# Mutating a nanobody against a DUF1819 inner membrane protein

The target is an inner membrane protein (DUF1819) from Cyanophyceae.

Target sequence: MTETTYAARTSHAFVLTETATVAQLIHQGVTQEQIRTQVLVEDLFGLRSQVSRARALQTILKRLGQTTEAYIQFIATGNPDIRRLTILFLILREDRLLREFIAEVLLDKIKGCDRLVTPADLRTFFETKRDSCSAVAAWSESTYKKVASNTLLVLVNAGLLQPTSPKGNYQIRAVPIPSALRQQLLADGLGYYLSLMLDV

Starting nanobody, numbered sequentially along the chain: QVQLVESGGGLVQAGGSLRLSCGASGTGSYLGLMGWYRQASGKQRELVASILGNGRAKYADSVKGRFTISRDNAKNTVYLQMNSLKPEDTAVYYCKAENRLLEDGLEYWGQGTQVTVSS

Here is the predicted structure of the unmutated complex.
């Protein structure tokens, strides 16, 4: 559904540390059942509630289960840069709105030699989606605000945006894409995701 | 959907070697456990060797020391190097891959490749 519809992602953690931990366990050969026990019973993530533990694990296992071993290896054994960008790739596969925000706002601004994202840019983007998609048009005002906040938070955690002055503005950052990740994405026919990582 | 394609089978004299390959294609899916099974005429399909993404391998007792399994995660390909082949190694060899991270435990099989070892 994430490739043909929009999800209202109102509180979506990047879960960098948790995803890396699970990927490391998978790479070491720890079984899915043992991973579930460590997270749900032994509270590997240090979360207060069973619901929070289960939700985080479900998100991580879905992300990792829907990609190939090479990307899991990047997360498990790679340096912080390849780990972060590989997790971004996994998020981008599942989040159509985020992909379109990058393509329609960030890449468009870079083409125009502009690296500033303003609150007006966010309003225009969401108004355009509201006009073109009835599912988005049905979102409450509080849902729009949470989705916008989550979109910005993911991009800040990925290193593609940096908060700047005045409050509510963001600077677009070009981050180097590690050559191993670039080569793997191209070999897999996934070069579109390189453009979404601002490989301009 | 994942498709597995085996290659490298054929006819070989006893004592000879063959290298089987199995490439995975299709939509991206975790294939953390890959391996080779074989089925001789009139017998049940049996595990020959399996390998995890980290390179840890297991072998059937009948092939230990003669067969080596390996994988290339960048190419989603698993290999079986078969040395010192015996007539009893004659079988159809099947590639298997498993996604054990999703609740449905998806598994995939190739169509098989014939290995015939003549005495």
């Amino acid at each position: 559904m994430t490739e043909t519809t929009y999800a209202a992602r109102t509180s979506h953690a990047f879960v960098l540390t948790e995803t890396a931990t699970v990927a490391q366990l998978i790479h070491q050969g720890v079984t899915q059942e043992q991973i579930r026990t460590q997270v749900l019973v032994e509270d590997l993530f240090g979360l207060r509630s069973q619901v929070s533990r289960a939700r985080a694990l479900q998100t991580i296992l879905k992300r990792l289960g829907q990609t190939t071993e090479a990307y899991i290896q990047f997360i498990a054994t790679g340096n912080p840069d390849i780990r972060r960008l590989t997790i971004l790739f996994l998020i981008l596969r599942e989040d159509r709105l985020l992909r379109e925000f990058i393509a329609e706002v960030l890449l468009d601004k870079i083409k125009g030699c502009d690296r500033l994202v303003t609150p007006a840019d966010l309003r225009t983007f969401f108004e355009t989606k509201r006009d073109s998609c009835s599912a988005v048009a049905a979102w409450s005002e509080s849902t729009y605000k949470k989705v916008a906040s989550n979109t910005l938070l993911v991009l800040v955690n990925a290193g593609l945006l940096q908060p700047t002055s005045p409050k509510g503005n963001y600077q677009i950052r070009a981050v180097p894409i590690p050559s191993a990740l670039r080569q793997q994405l191209l070999a897999d026919g996934l070069g579109y995701y390189l453009s979404l990582m601002l490989d301009v | 959907q994942v498709q597995l394609v085996e290659s490298g089978g054929g006819l070989v004299q006893a004592g000879g070697s063959l290298r089987l390959s199995c490439g995975a294609s299709g939509t991206g899916s975790y294939l953390g456990l890959m391996g080779w099974y074989r089925q001789a005429s009139g017998k049940q399909r049996e595990l020959v060797a399996s390998i995890l993404g980290n390179g840890r391998a297991k072998y059937a007792d009948s092939v230990k020391g003669r067969f080596t399994i390996s994988r290339d995660n960048a190419k989603n390909t698993v290999y079986l190097q078969m040395n010192s082949l015996k007539p009893e190694d004659t079988a159809v060899y099947y590639c298997k891959a498993e996604n054990r991270l999703l609740e449905d435990g998806l598994e995939y099989w190739g169509q098989g490749t014939q290995v015939t070892v003549s005495s």

All structures and effects on binding described here come from computation, not experiment.

1. The first candidate carries Y30V in CDR1 and L102F in CDR3. Y30 rests against target I26, G65 and I72, and L102 against G65. The variant is predicted to bind about as strongly as the parent, which is kept. V30 retains packing with target I72 and a backbone hydrogen bond to T67, while F102 only grazes Q32. New contacts elsewhere, including binder L52 against target G29, may offset the losses.

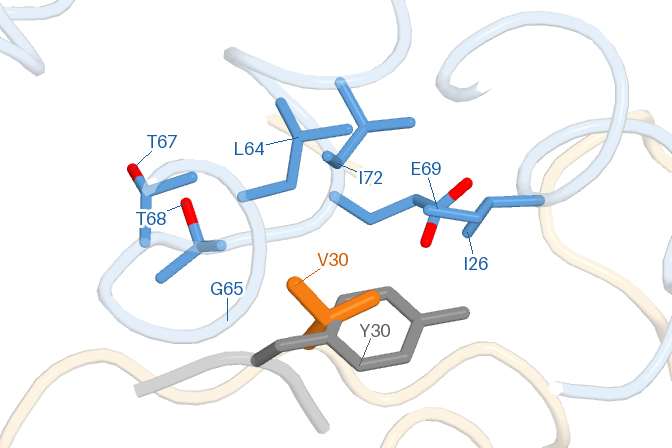
Y30V is shown near target I26, G65 and I72, with the old side chain gray, the new one orange and target residues blue. Each close-up shows one of several predicted models, with close polar atoms joined by dashes; the text counts only contacts that most of the models share.

2. Next come S29L in CDR1 and G53F in CDR2. S29 skims target residues 65–68, and G53 skims E69. Their predicted effect on binding, judged against the parent, is a large reduction. No reliable bound arrangement emerges, so crowding by either larger side chain is only a guess.

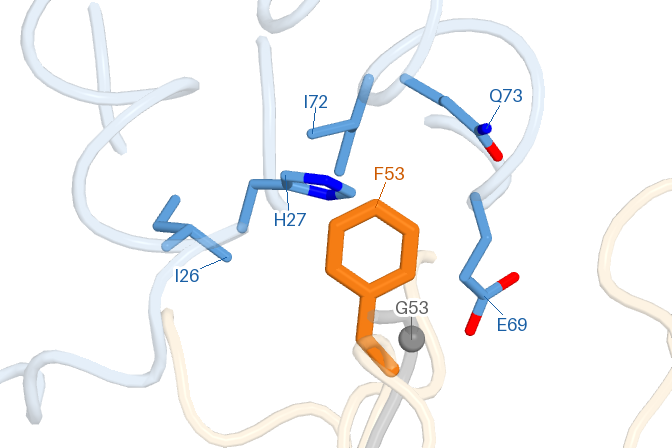
G53F is shown with target H27, E69 and Q73.

3. This candidate pairs G28S in CDR1 with N99S in CDR3. G28 lies lightly against target residues 66–68, and N99 hydrogen-bonds to the backbone of target G65. The pair is expected to strongly disfavor complex formation. The complex cannot be modelled with confidence. Serine may be too short to replace N99, or position 28 may miss glycine's flexibility.

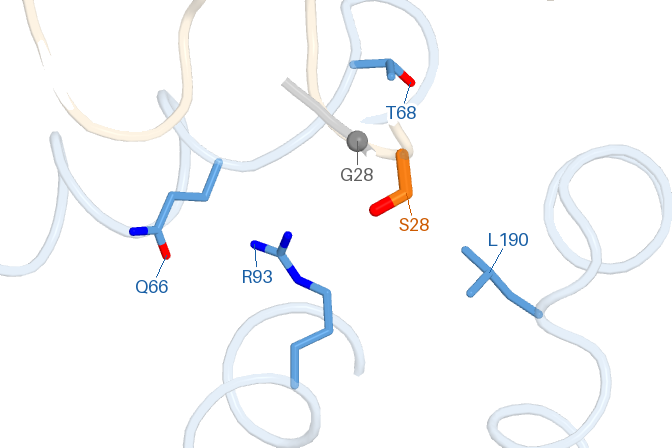
G28S is laid onto the parent's pose beside target Q66, T68 and R93.

4. S29V alone replaces the serine that skims target residues 65–68. The variant is predicted to bind more strongly and becomes the parent. Valine's own contacts are just as light, but binder L52 now packs against target G29, and binder N54 forms a backbone-to-backbone hydrogen bond with target H27. Y30 loses its backbone bond to target G65. Because β-branched residues restrict the backbone, valine may help by shaping the loop.

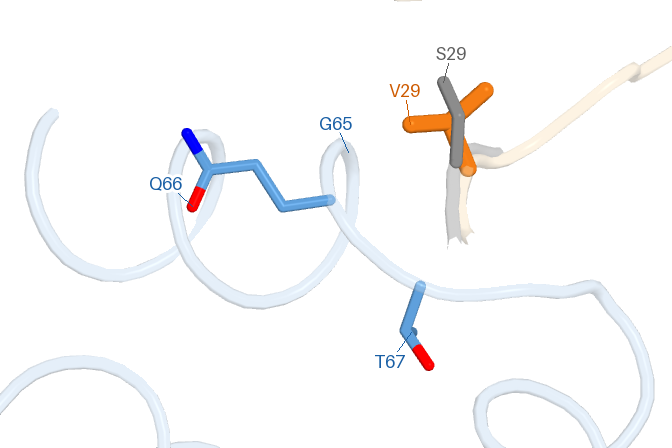
S29V is shown with target G65, Q66 and T67.

5. V29A, N54T and R100A alter all three CDRs. V29 brushes target residues 65–68, N54 packs and bonds with target H27, and R100 brushes T31 and Q32. The computed effect on binding is a large reduction. With no dependable structure, the cause stays open, although the candidate both gives up the helpful valine and alters the contact with target H27.

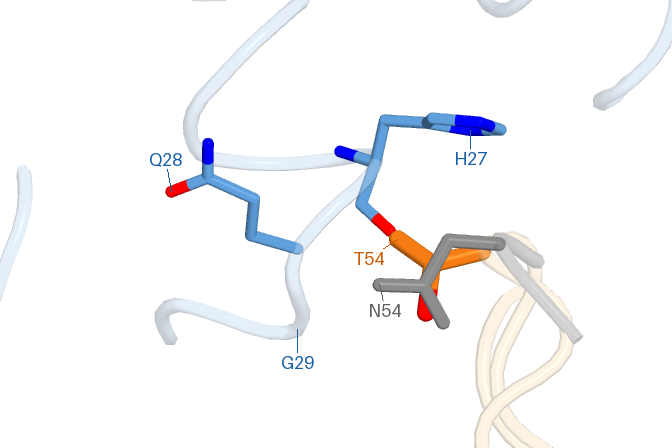
N54T is laid onto the parent's pose beside target H27, Q28 and G29.

6. G53H comes with L101I. G53 sits close to target H27 and E69, while L101, in CDR3, packs against I26 and L64 and bonds to Q32 through its backbone. These mutations are predicted to strongly disfavor complex formation. The binder's placement is uncertain. Histidine is the more drastic substitution, but the two effects cannot be separated.

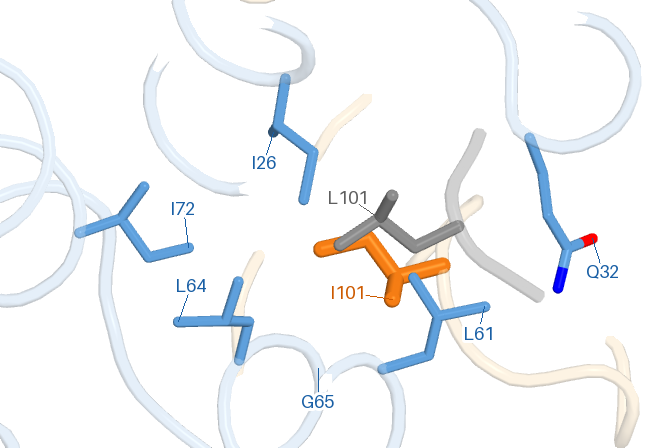
L101I is shown with target I26, Q32, L61 and L64.

7. L52M and G53T change neighbors in CDR2, where L52 presses on target G29 and G53 grazes H27 and E69. The variant is expected to bind far less strongly. T53 packs against target E69, but M52 hardly reaches G29. Binder N54 loses its hold on target H27, and framework N73 its hydrogen bond to target Q73. A side chain at 53 may wedge the loop away, though methionine could also contribute.

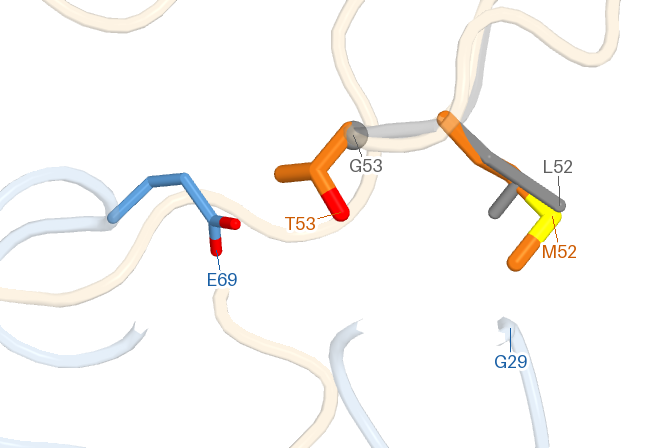
L52M and G53T are shown with target G29 and E69, the old binder laid onto the new pose.

8. This candidate combines G28Y with E103P in CDR3. G28 now shares a backbone hydrogen bond with target T67, and E103 lightly touches Q32 and R36. The expected effect on binding is a reduction. Y28 packs against target T68 and D188 and hydrogen-bonds with R93 and D188, while P103 remains peripheral. However, CDR2 loses its packing on target G29 and its backbone bond to H27, which may outweigh those gains.

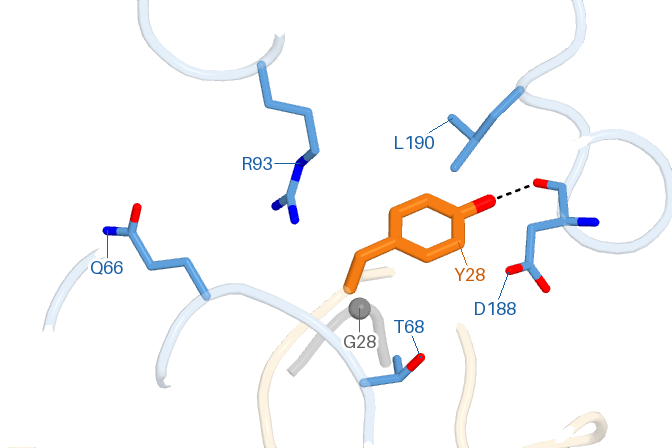
G28Y is shown with target T68, R93 and D188.

9. G28R alone replaces the glycine bonded to target T67. It is predicted to disfavor complex formation in this parent. Arginine packs against target T68 and forms a salt bridge with D188, but the bonds to target T67, H27 and Q73 disappear, as does the packing on G29. An attractive charge pair apparently cannot pay for disturbing the rest of the interface.

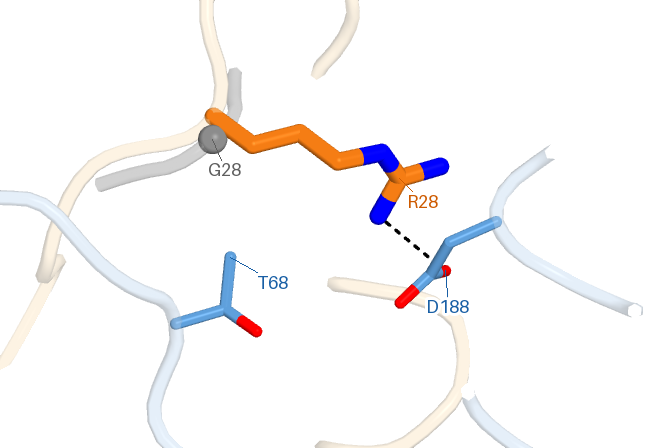
G28R is shown with target T68 and D188.

10. Y30R is paired with L102T. Y30 packs against target I26, G65, E69 and I72, whereas L102 only brushes Q32. The variant is predicted to bind less strongly. R30 makes a salt bridge with target E69 but leaves I26, and T102 adds little. CDR2 again loses its packing on target G29 and backbone bond to H27, a plausible cause.

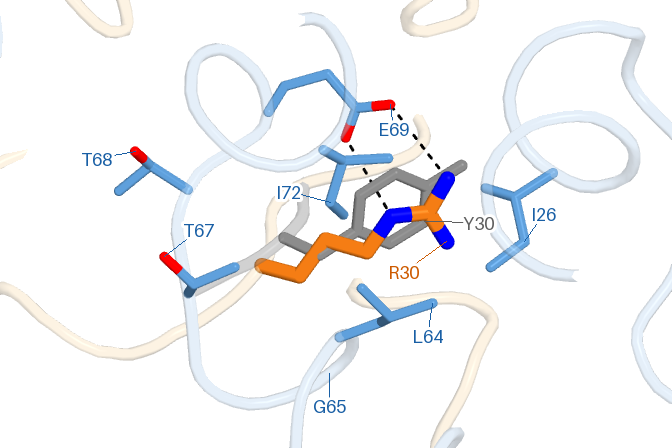
Y30R is shown with target I26, G65, E69 and I72.

11. G28Q and G53K replace the glycine bonded to target T67 and the one near H27 and E69. The predicted effect on binding is a large reduction, and the modelled complex is unreliable. Lysine could in principle pair with target E69, but every candidate that replaces G53 has fared very poorly, suggesting little room there.

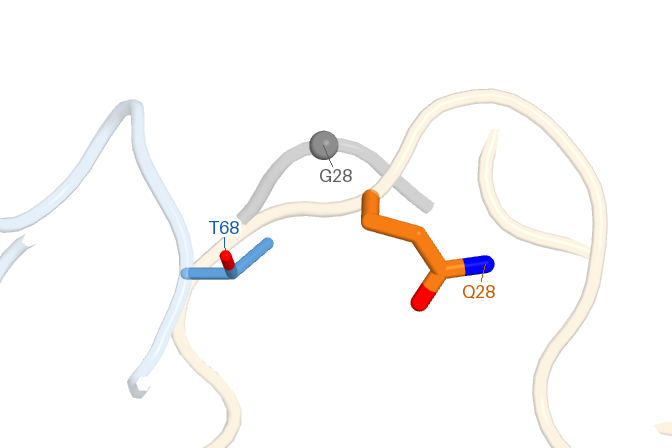
G28Q is shown with target T68.

12. Y30H, L52I and G105N come together. Y30 covers target I26, G65, E69 and I72, L52 meets G29, and G105 in CDR3 has no lasting contact. The combination is expected to favor complex formation and becomes the parent. H30 keeps most of that packing and adds hydrogen bonds to target E69 and the G65 backbone, suggesting that a compact polar ring suits this partly acidic site. I52 packs against both target Q28 and G29, while N105 makes no steady contact. No mutation can be credited individually.

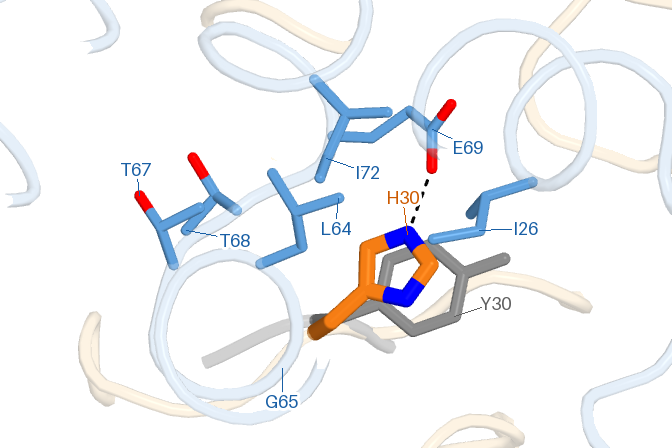
Y30H is shown with target G65, T67, E69 and I72.

13. I52V accompanies L102P. I52 lies against target Q28 and G29, and L102 grazes Q32. The variant is predicted to bind much less strongly, and no trustworthy complex is found. Valine may be too short to preserve the packing, or proline may distort CDR3 next to the closely packed L101.

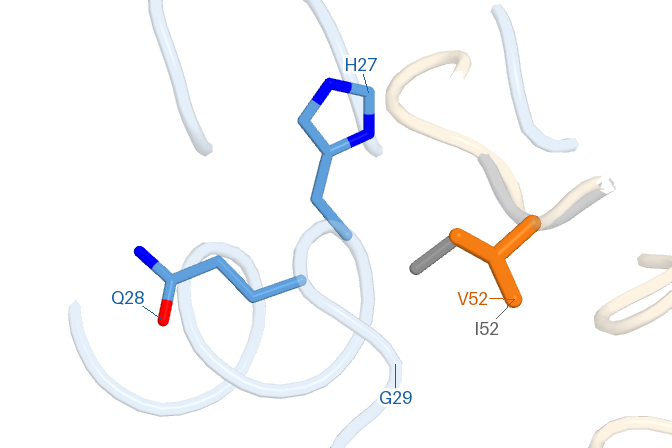
I52V is laid onto the parent's pose beside target H27, Q28 and G29.

14. V29I, R100P and E103L alter light contacts: V29 with target residues 65–68, R100 with G29, T31 and Q32, and E103 with Q32. The computed effect on binding is a reduction. I29 and L103 remain marginal, P100 gains a backbone hydrogen bond to target Q32, and binder N99 bonds to target G65. These contacts do not explain the decline.

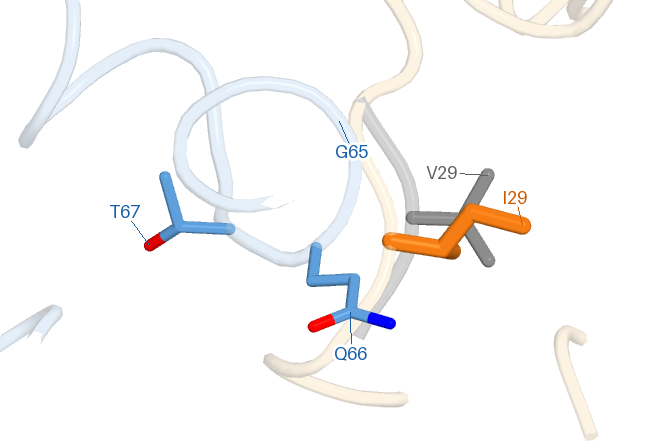
V29I is shown with target G65, Q66 and T67.

15. G28R and L101I return together. G28 now only skims target residues 65–67, while L101 packs against I26, L64 and G65 and bonds to Q32. The pair is predicted to favor complex formation and becomes the parent. I101 keeps those contacts and also reaches target L61, perhaps filling the hydrophobic patch better. R28 forms a salt bridge with target E94 and packs against R93 despite their like charges, and binder T27 hydrogen-bonds to R93. Both mutations appeared in less successful candidates, so context seems to matter: arginine finds a different partner here, and isoleucine no longer comes with G53H.

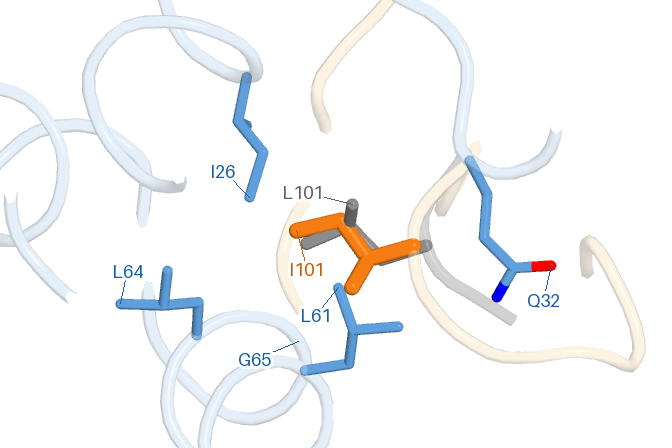
L101I is shown with target I26, L61, L64 and G65.

16. T27H in CDR1 is combined with N54Y. T27 hydrogen-bonds to target R93 and packs against D188, while N54 packs and bonds with target H27. The variant is expected to bind far less strongly. No convincing pose results, though either ring could plausibly disrupt a site fitted by a small polar residue.

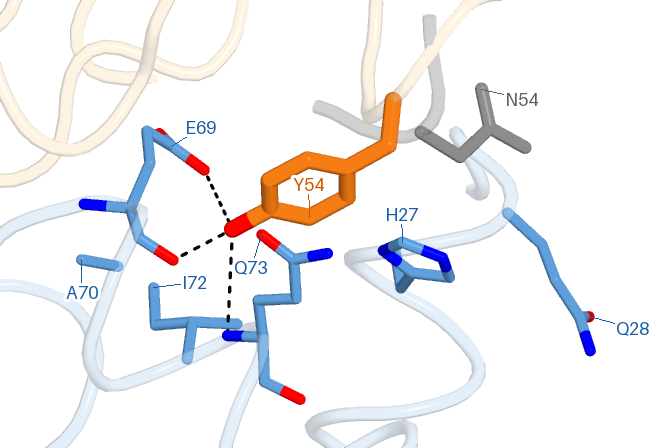
N54Y is shown with target H27, Q28 and E69.

Candidate 15 is the best overall, carrying G28R, S29V, Y30H, L52I, L101I and G105N. Its interface is modelled confidently, and it is predicted to bind far better than the starting nanobody.

Final sequence: QVQLVESGGGLVQAGGSLRLSCGASGTRVHLGLMGWYRQASGKQRELVASIIGNGRAKYADSVKGRFTISRDNAKNTVYLQMNSLKPEDTAVYYCKAENRILEDNLEYWGQGTQVTVSS

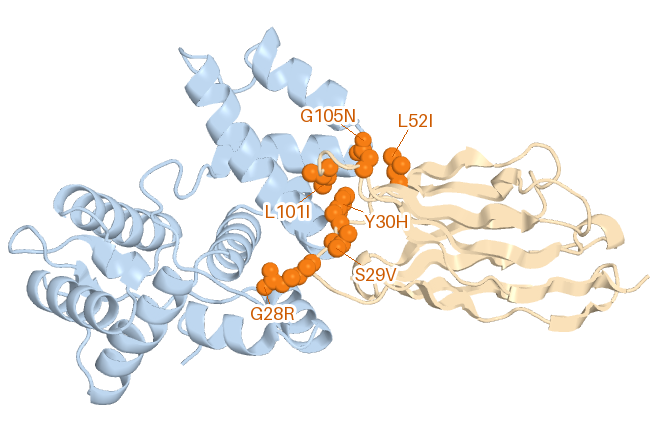
The final complex is shown with the target pale blue, the binder pale orange and the side chains that differ from the start as orange spheres.

The predictions favor a binder that holds several neighboring patches at once. In CDR1, they favor valine at 29, a compact polar ring at 30 against target G65, E69 and I72, and threonine at 27 beside target R93. Arginine at 28 is favored only in the later setting, where it reaches target E94. In CDR2, they favor isoleucine at 52 against target Q28 and G29, glycine at 53, and asparagine at 54 against target H27. In CDR3, a branched hydrophobic residue at 101 meets target I26, L61 and L64, supported by N99 bonding to target G65 and E103 pairing with target R36. Framework N73 and A74 add hydrogen bonds to target Q73 and Q184.

The predictions argue against replacing G53 or N54 and against proline at 100, 102 or 103, although each was tried only alongside other mutations. They also disfavor new salt bridges or packing gained at the expense of CDR2's hold on target H27 and G29.